Reading a binding surface: a nanobody against an E. coli UxaA family hydrolase

The surface in question belongs to a UxaA family hydrolase from Escherichia coli, and the sequence shown may be only one domain of it. The binder covers a patch of strands edged by loops, where greasy side chains lie close to positively charged ones. What does such a surface ask of a partner? The binder here is a nanobody, a single antibody domain that reaches its target mainly through three loops, CDR1, CDR2 and CDR3.

Target sequence: MNKTPILKLNNSDDVVIARTELPAGSWLESESMETRDLIPAGHKIALRDIPAGSAVKRYGQIIGFATRDIRQGEHIHVHNLGNRVDTTQHRKT
Starting nanobody sequence: QVQLQESGGGLVQAGGSLRLSCAASGRTFSNYDMGWFRQAPGKEREFVATVNALLGTTVYADFVKGRFTLSRDNAKNMVYLQMNSLKPEDTAVYYCGASDGDIPEGGDDFVRYWGQGTQVTVSS

The predicted pose of the binder on its target:
């Protein structure tokens, strides 16, 4: 395979982007991690655990906030990413 | 299904400004990333700017930062590219793109829906 199946835009990112559809359980060699869900082509994959209420970054910029806890390897889309900080489980550290 | 129509291109002198519009139809785009790409004759299509669906966060290619401003109006299903301080090097066909996934910098193969393009010509 001449191309990695994901695209990482910035070292500070919380996500990578699937270049092709990835079945659940796909091994991502460059990130030493496994997908937890089916990831549609062009969709986001969590690089790490993201607590509810946390900002989510792509290309070094906040693109939304987790609306529930997200685990490394999960599909990130509108079901767990929202446009408001105010979530039911948001917590300060 | 989804259709994108660009407008606002034309001929402009260097240093001038143009505002490109992209009208989307076929569905509401509140969940779609939108972006602009361009292609000059004999060159590969290149990323210009993208705007995130949820927060409206924008990312710009380095060669246009400070000169171009991307915005969207979800109520009208429109995306705009304000282009200021235009240079002859900006001459290209400009394409609007949309995806229900992400449109990353440099990733025109992530675009699911393309417009037909609008010509921008900047004379010296």
């Amino acid at each position: 395979m001449n191309k990695t199946p994901i695209l990482k835009l910035n070292n500070s990112d919380d996500v990578v982007i699937a270049r092709t559809e990835l079945p659940a359980g796909s091994w991502l060699e460059s990130e030493s991690m496994e997908t937890r869900d089916l990831i549609p082509a062009g969709h986001k994959i969590a690089l790490r655990d993201i607590p509810a209420g946390s900002a989510v970054k792509r290309y070094g910029q906040i693109i939304g906030f987790a609306t529930r806890d997200i685990r490394q390897g999960e599909h990130i889309h509108v079901h767990n990413l929202g446009n408001r900080v105010d979530t039911t489980q948001h917590r300060k550290t | 299904q989804v259709q994108l129509q660009e407008s606002g291109g034309g001929l402009v002198q260097a240093g001038g400004s143009l505002r490109l519009s992209c009208a989307a139809s076929g569905r509401t785009f509140s969940n779609y990333d939108m972006g602009w790409f361009r292609q000059a004759p004999g060159k590969e299509r290149e990323f210009v700017a993208t705007v995130n669906a949820l927060l409206g966060t924008t990312v710009y290619a380095d060669f246009v930062k400070g000169r171009f401003t991307l915005s969207r109006d979800n109520a009208k299903n429109m995306v705009y590219l304000q282009m200021n301080s235009l240079k002859p090097e900006d001459t290209a066909v400009y394409y609007c793109g949309a995806s229900d996934g992400d449109i990353p910098e440099g990733g025109d193969d992530f675009v699911r829906y393309w417009g037909q393009g609008t010509q921008v010509t900047v004379s010296s």

Residues are numbered sequentially along each chain. On the target, Arg19, Lys44 and Arg58 supply positive charge, while Leu7, Leu9, Ile17, Ile62 and Ile63 supply greasy surface. In the starting nanobody, CDR1 and CDR3 bring acids to the charges, and CDR2 lies along the Ile62 and Ile63 strand.

Structures and outcomes alike are computed: a structure prediction model's view of the interface, not a laboratory test, settles every label, and whether any design really binds is unknown. Each design alters the current lead, at first the starting nanobody, and takes its place only if predicted better.

What's the likely effect of G101S?

Prediction: likely a loss in binding, so the current lead stays. Gly101, in CDR3, only grazes the target's Gly42 and His43. Ser101 has no confidently predicted position. Perhaps there is little room here for even a small side chain.

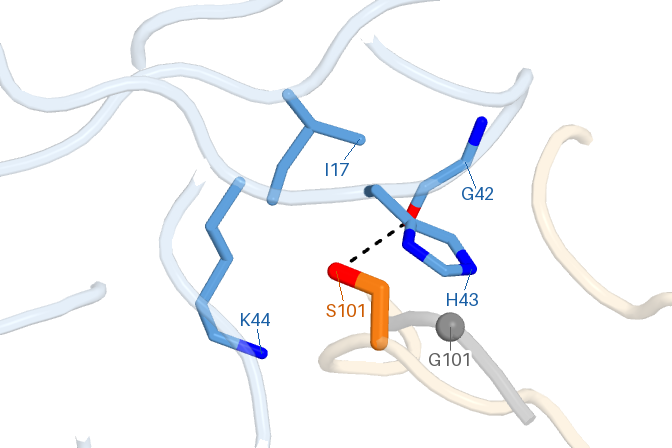
G101S in close-up, with the old side chain gray, the new one orange, and the target's Ile17, Gly42, His43 and Lys44 blue. In every panel, a dashed line is a polar contact in that particular model; the description keeps to bonds found in a majority of the models.

What is the expected binding outcome of F110G?

Prediction: probably diminished binding, and the lead is unchanged. Phe110, near the end of CDR3, rests against the target's Leu7, Ile17, Arg19 and Gly42. Gly110 cannot be placed with confidence. The likely reason is the loss of a large greasy side chain from a partly greasy pocket.

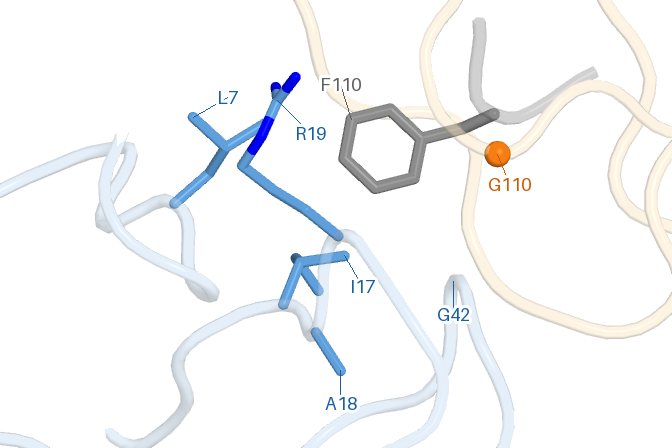
F110G in close-up, with the target's Leu7, Ile17, Ala18, Arg19 and Gly42.

Choose one label for L55I: beneficial, detrimental, or neutral.

Prediction: neutral, and the lead keeps Leu55. This CDR2 residue touches the target's Ile62, Ile63, Gly64 and Asn83, and Ile55 touches the same four. The two side chains are equally greasy and equal in size, which probably explains the tie.

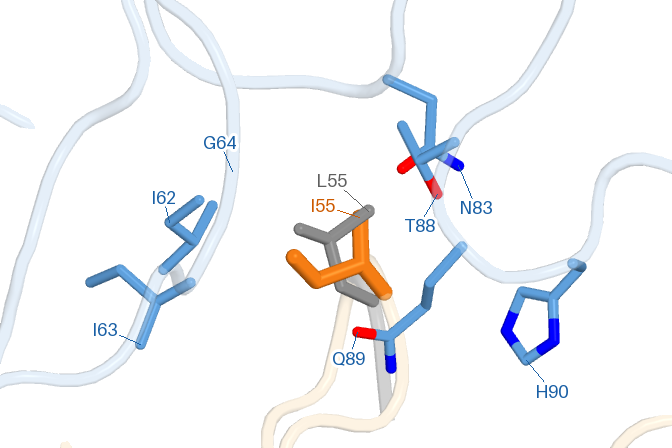
L55I in close-up, with the target's Ile62, Ile63, Gly64, Asn83, Thr88, Gln89 and His90.

Does the binder bind the target better with G101T and I103D together?

Prediction: no, worse, and the lead stands. Both positions are in CDR3. Gly101 grazes the target's Gly42 and His43, and Ile103 grazes Arg58; neither new residue has a confident position. An acid near Arg58 sounds attractive, but no salt bridge is predicted. The pair cannot be separated, though added bulk at 101 may again be part of the trouble.

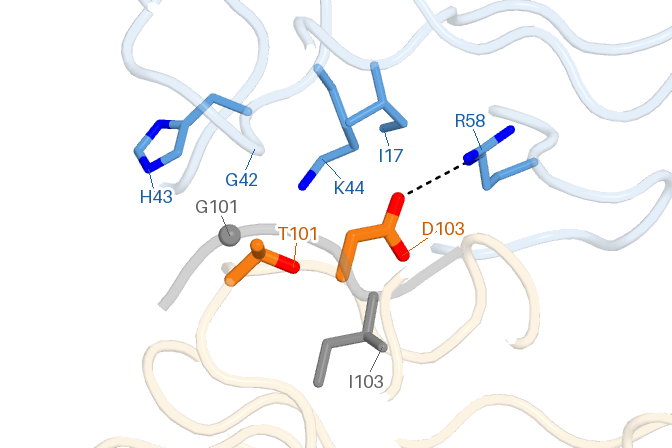
G101T and I103D in close-up, with the target's Ile17, Gly42, His43, Lys44 and Arg58.

What's the likely effect of E105P and F110L together?

Prediction: likely a gain in binding, and this design becomes the current lead. In CDR3, Glu105 hydrogen-bonds to the target's Tyr59 and lies against it; Pro105 keeps only the packing. Leu110 stays on Arg19 and Gly42 but gives up Leu7 and Ile17. On paper contacts are lost, so they do not explain the gain, and neither replacement can claim it alone.

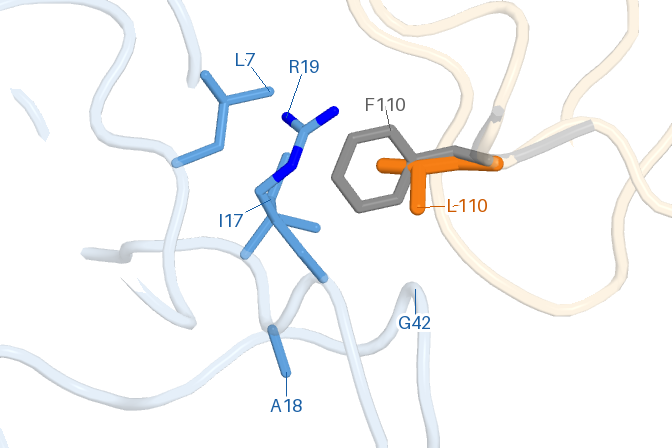
F110L in close-up, with the target's Leu7, Ile17, Ala18, Arg19 and Gly42.

What is the expected binding outcome of D102G?

Prediction: probably diminished binding, and the lead is kept. Asp102, in CDR3, forms salt bridges with the target's Lys44 and Arg58, packs against both and Ile17, and shares a backbone-to-backbone hydrogen bond with Gly42. Gly102 merely brushes Gly42 and Arg58. Losing the negative charge between two positive ones is the probable cost.

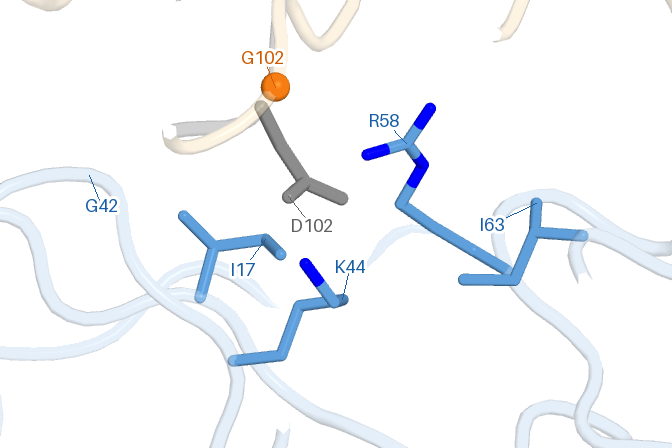
D102G in close-up, with the target's Ile17, Gly42, Lys44, Arg58 and Ile63.

Choose one label for D102Y: beneficial, detrimental, or neutral.

Prediction: detrimental, so Asp102 remains in the lead. Tyr102 keeps the backbone hydrogen bond to the target's Gly42 and packs on Leu9, Ile17 and Arg58, but both salt bridges vanish. Elsewhere the binder's Asn31 gains contact with Val78, while Thr58 loses its backbone hydrogen bond to Gln61 and Pro104 leaves Leu9. It seems that size and an aromatic ring do not make up for the missing charge.

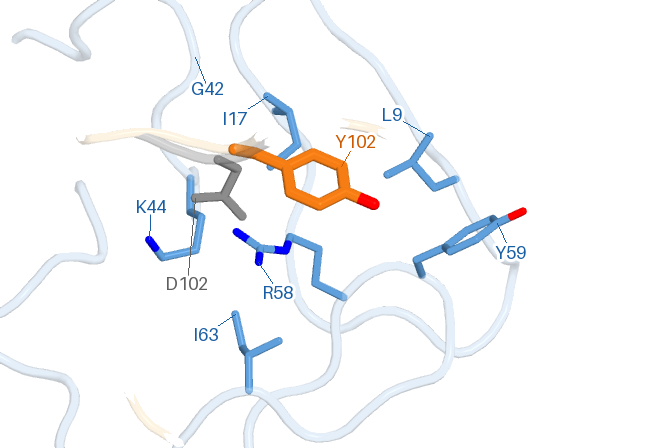
D102Y in close-up, with the target's Leu9, Ile17, Gly42, Lys44, Arg58, Tyr59 and Ile63.

Does the binder bind the target better with V59I?

Prediction: no, about the same, and the lead does not change. Val59, in CDR2, lies against the target's Tyr59, and so does Ile59. The binder's Asp100 also gains a hydrogen bond to His43, without a visible benefit. One greasy side chain has replaced another, so a small effect is unsurprising.

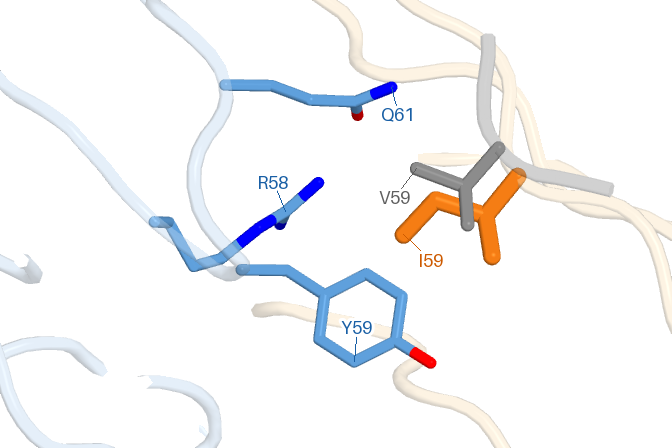
V59I in close-up, with the target's Arg58, Tyr59 and Gln61.

What's the likely effect of T57Y and G101Y together?

Prediction: likely a large loss in binding, and the lead survives. Thr57, in CDR2, packs on the target's Gln61, and its side chain hydrogen-bonds to the backbone of Ile62. Gly101, in CDR3, makes only light contact with Gly42 and His43. Neither tyrosine is confidently placed. Two bulky rings replacing two small residues may simply not fit, though the shares of blame are unknown.

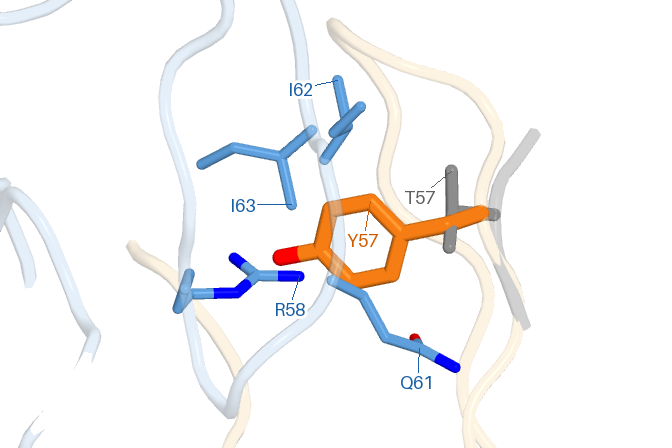
T57Y in close-up, laid onto the earlier design's pose, with the target's Arg58, Gln61, Ile62 and Ile63.

What is the expected binding outcome of D33F and P105S together?

Prediction: probably much diminished binding, and the lead holds. Asp33, in CDR1, forms a salt bridge with the target's Arg58, and Pro105, in CDR3, packs on Tyr59. Neither Phe33 nor Ser105 has a confident position. Phenylalanine cannot pair with Arg58's charge, a plausible part of the loss, but the two changes were made together.

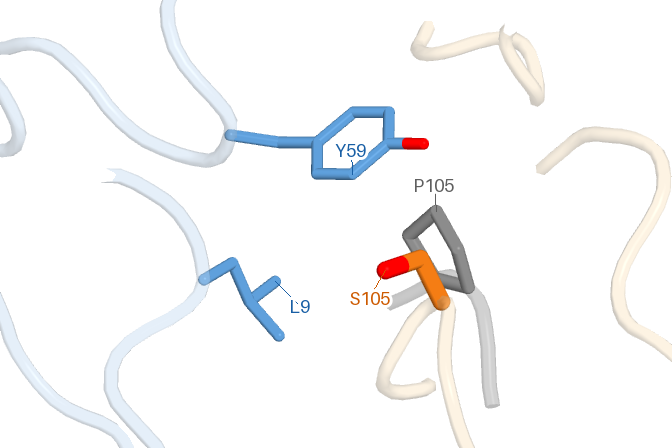
P105S in close-up, with the target's Leu9 and Tyr59.

Choose one label for N31I and N52Q together: beneficial, detrimental, or neutral.

Prediction: beneficial, and this design is now the current lead. Asn31, in CDR1, has no steady contact, whereas Ile31 packs on the target's Val78. In CDR2, Gln52 keeps what Asn52 had: packing on Ile63 and a side-chain hydrogen bond to its backbone. The new greasy contact may help, but the pair was never split.

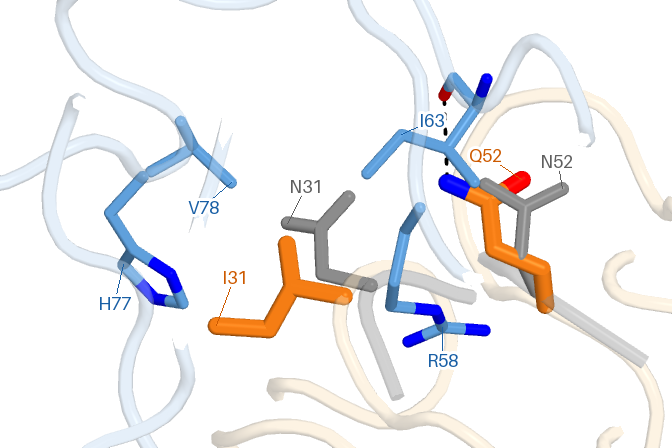
N52Q and N31I in close-up, with the target's Arg58, Ile63, His77 and Val78.

Does the binder bind the target better with G107Y?

Prediction: no, about the same, and Gly107 stays in the lead. This CDR3 glycine has no steady contact, while Tyr107 packs on the target's Leu7 and Arg19. Extra contact is therefore not the same as extra predicted affinity, and the contacts do not show what offsets it.

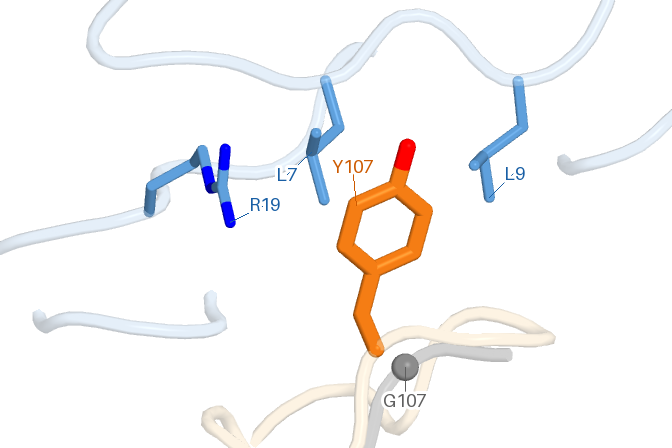
G107Y in close-up, with the target's Leu7, Leu9 and Arg19.

What's the likely effect of P104V?

Prediction: likely a large gain in binding, and Val104 enters the current lead. In CDR3, Pro104 packs on the target's Leu7, Leu9 and Ile17; Val104 keeps Leu9, drops the other two and picks up Arg58. The binder's Gly106 gains a backbone hydrogen bond to Arg19, while Ile31 loses Val78. Valine is still greasy, which suits Leu9, but this mixed exchange does not account for so large a gain.

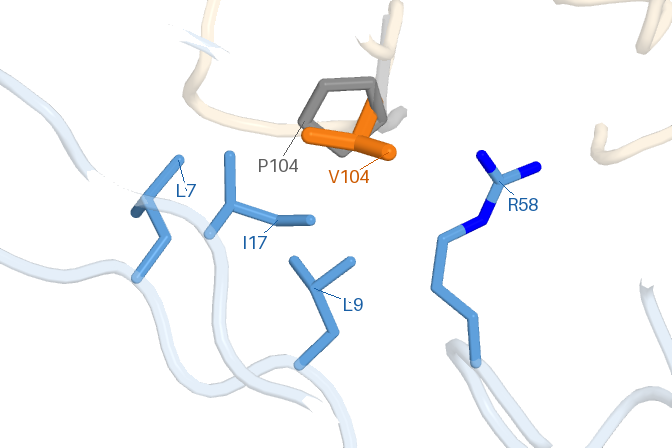
P104V in close-up, with the target's Leu7, Leu9, Ile17 and Arg58.

What is the expected binding outcome of P105F and L110I together?

Prediction: probably diminished binding, and the lead is retained. Phe105 still packs on the target's Tyr59 and even adds a backbone hydrogen bond to it. Ile110 touches Arg19 and Gly42, just as Leu110 does. The contacts offer no explanation, and the two CDR3 replacements cannot be told apart.

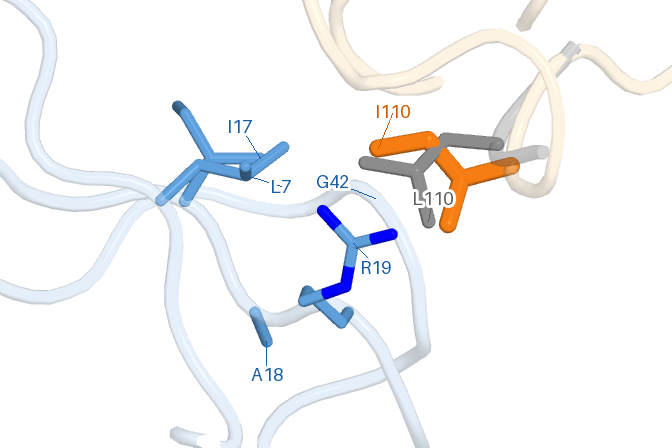
L110I in close-up, with the target's Leu7, Ile17, Ala18, Arg19 and Gly42.

Choose one label for T58Q and V59N together: beneficial, detrimental, or neutral.

Prediction: neutral, with no change of lead. In CDR2, Gln58 keeps the backbone hydrogen bond to the target's Gln61. Asn59 stays against Tyr59 and adds a side-chain hydrogen bond to its backbone. The binder's Thr57 also reaches Ile63, and Leu110 reaches Ala41. Existing contacts survive, which fits an even result, though the additions bring no predicted gain.

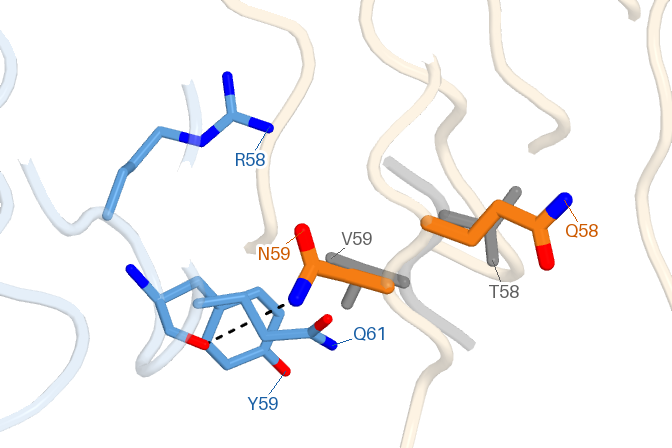
V59N and T58Q in close-up, with the target's Arg58, Tyr59 and Gln61.

Does the binder bind the target better with L54S and D109W together?

Prediction: no, worse, and the lead remains. Leu54, in CDR2, packs on the target's Leu81 and Gly82; Ser54 only skims Val78. Asp109, in CDR3, has a salt bridge with Arg19, which Trp109 replaces with packing. Gly106 loses its hydrogen bond to Arg19, and Leu110 its contact there. Lost greasy contact and lost charge pairing both fit the result, in unknown proportion.

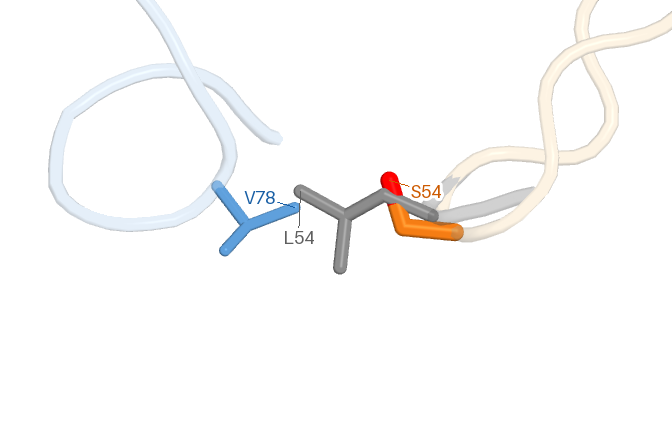
L54S in close-up, with the old binder laid onto the new pose and the target's Val78 shown.

What's the likely effect of T58L and D102H together?

Prediction: likely a large loss in binding, and the lead is untouched. Leu58 loses the backbone hydrogen bond to the target's Gln61. His102 keeps the packing and the backbone bond to Gly42, but has hydrogen bonds to Lys44 and Arg58 instead of salt bridges. Val104 also leaves Arg58, and Gly106 leaves Arg19. Histidine lacks aspartate's negative charge, a likely factor, though the pair hides its share.

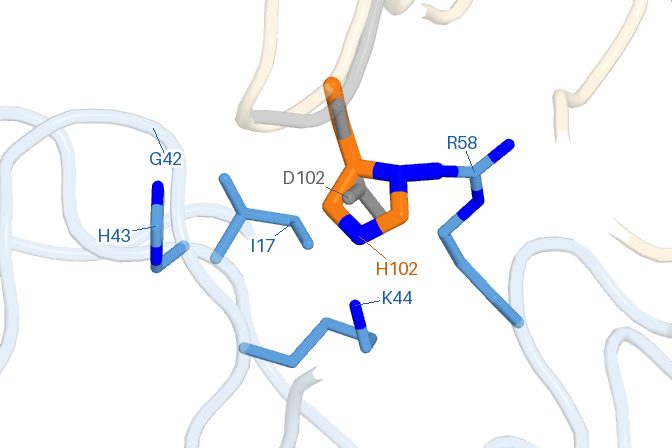
D102H in close-up, with the target's Ile17, Gly42, His43, Lys44 and Arg58.

Which design stands at the end? It is the starting nanobody with E105P, F110L, N31I, N52Q and P104V, predicted to bind far better than the start, through an interface modelled with moderate confidence.

Final nanobody sequence: QVQLQESGGGLVQAGGSLRLSCAASGRTFSIYDMGWFRQAPGKEREFVATVQALLGTTVYADFVKGRFTLSRDNAKNMVYLQMNSLKPEDTAVYYCGASDGDIVPGGDDLVRYWGQGTQVTVSS

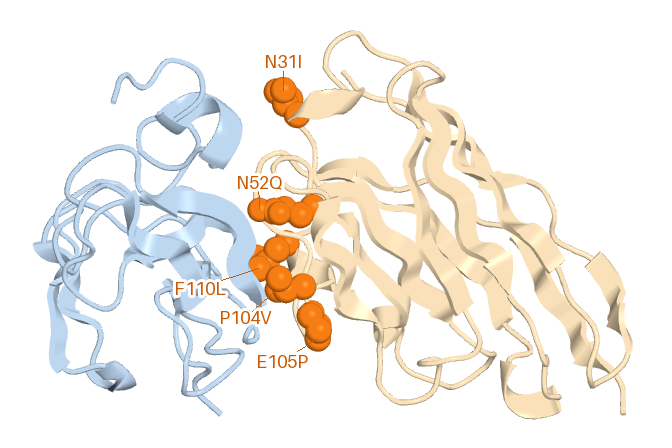
The whole final complex, target pale blue and binder pale orange, with the side chains that differ from the start as orange spheres.

So what does this target want from a binder? Above all, the predictions favor an acid at 102, between the target's Lys44 and Arg58. Glycine and tyrosine there each fare worse alone, and histidine fares far worse alongside T58L. Aspartates at 33 and 109 pair with Arg58 and Arg19 in the same way, but they were replaced only in company, so their separate worth is less certain.

Along CDR2, the predictions favor greasy side chains at 54 and 55, where leucine and isoleucine are interchangeable at 55; the case for 54 rests on a paired change. Position 59 is tolerant, accepting isoleucine alone and asparagine alongside T58Q. A small threonine at 57 and a glutamine at 52 both reach the backbone of the Ile62 and Ile63 strand, though neither was tested alone.

In CDR3, valine at 104 has the clearest support, a large predicted gain on its own. Proline at 105 and leucine at 110 arrived together and are best kept together. Glycine at 110 is predicted to be worse, and so is the pairing of phenylalanine at 105 with isoleucine at 110.

What should be avoided? Chiefly, any side chain at 101: serine alone is predicted worse, and threonine and tyrosine each appear in losing pairs. Nor should new contacts be chased for their own sake, since tyrosine at 107 gains two and changes nothing.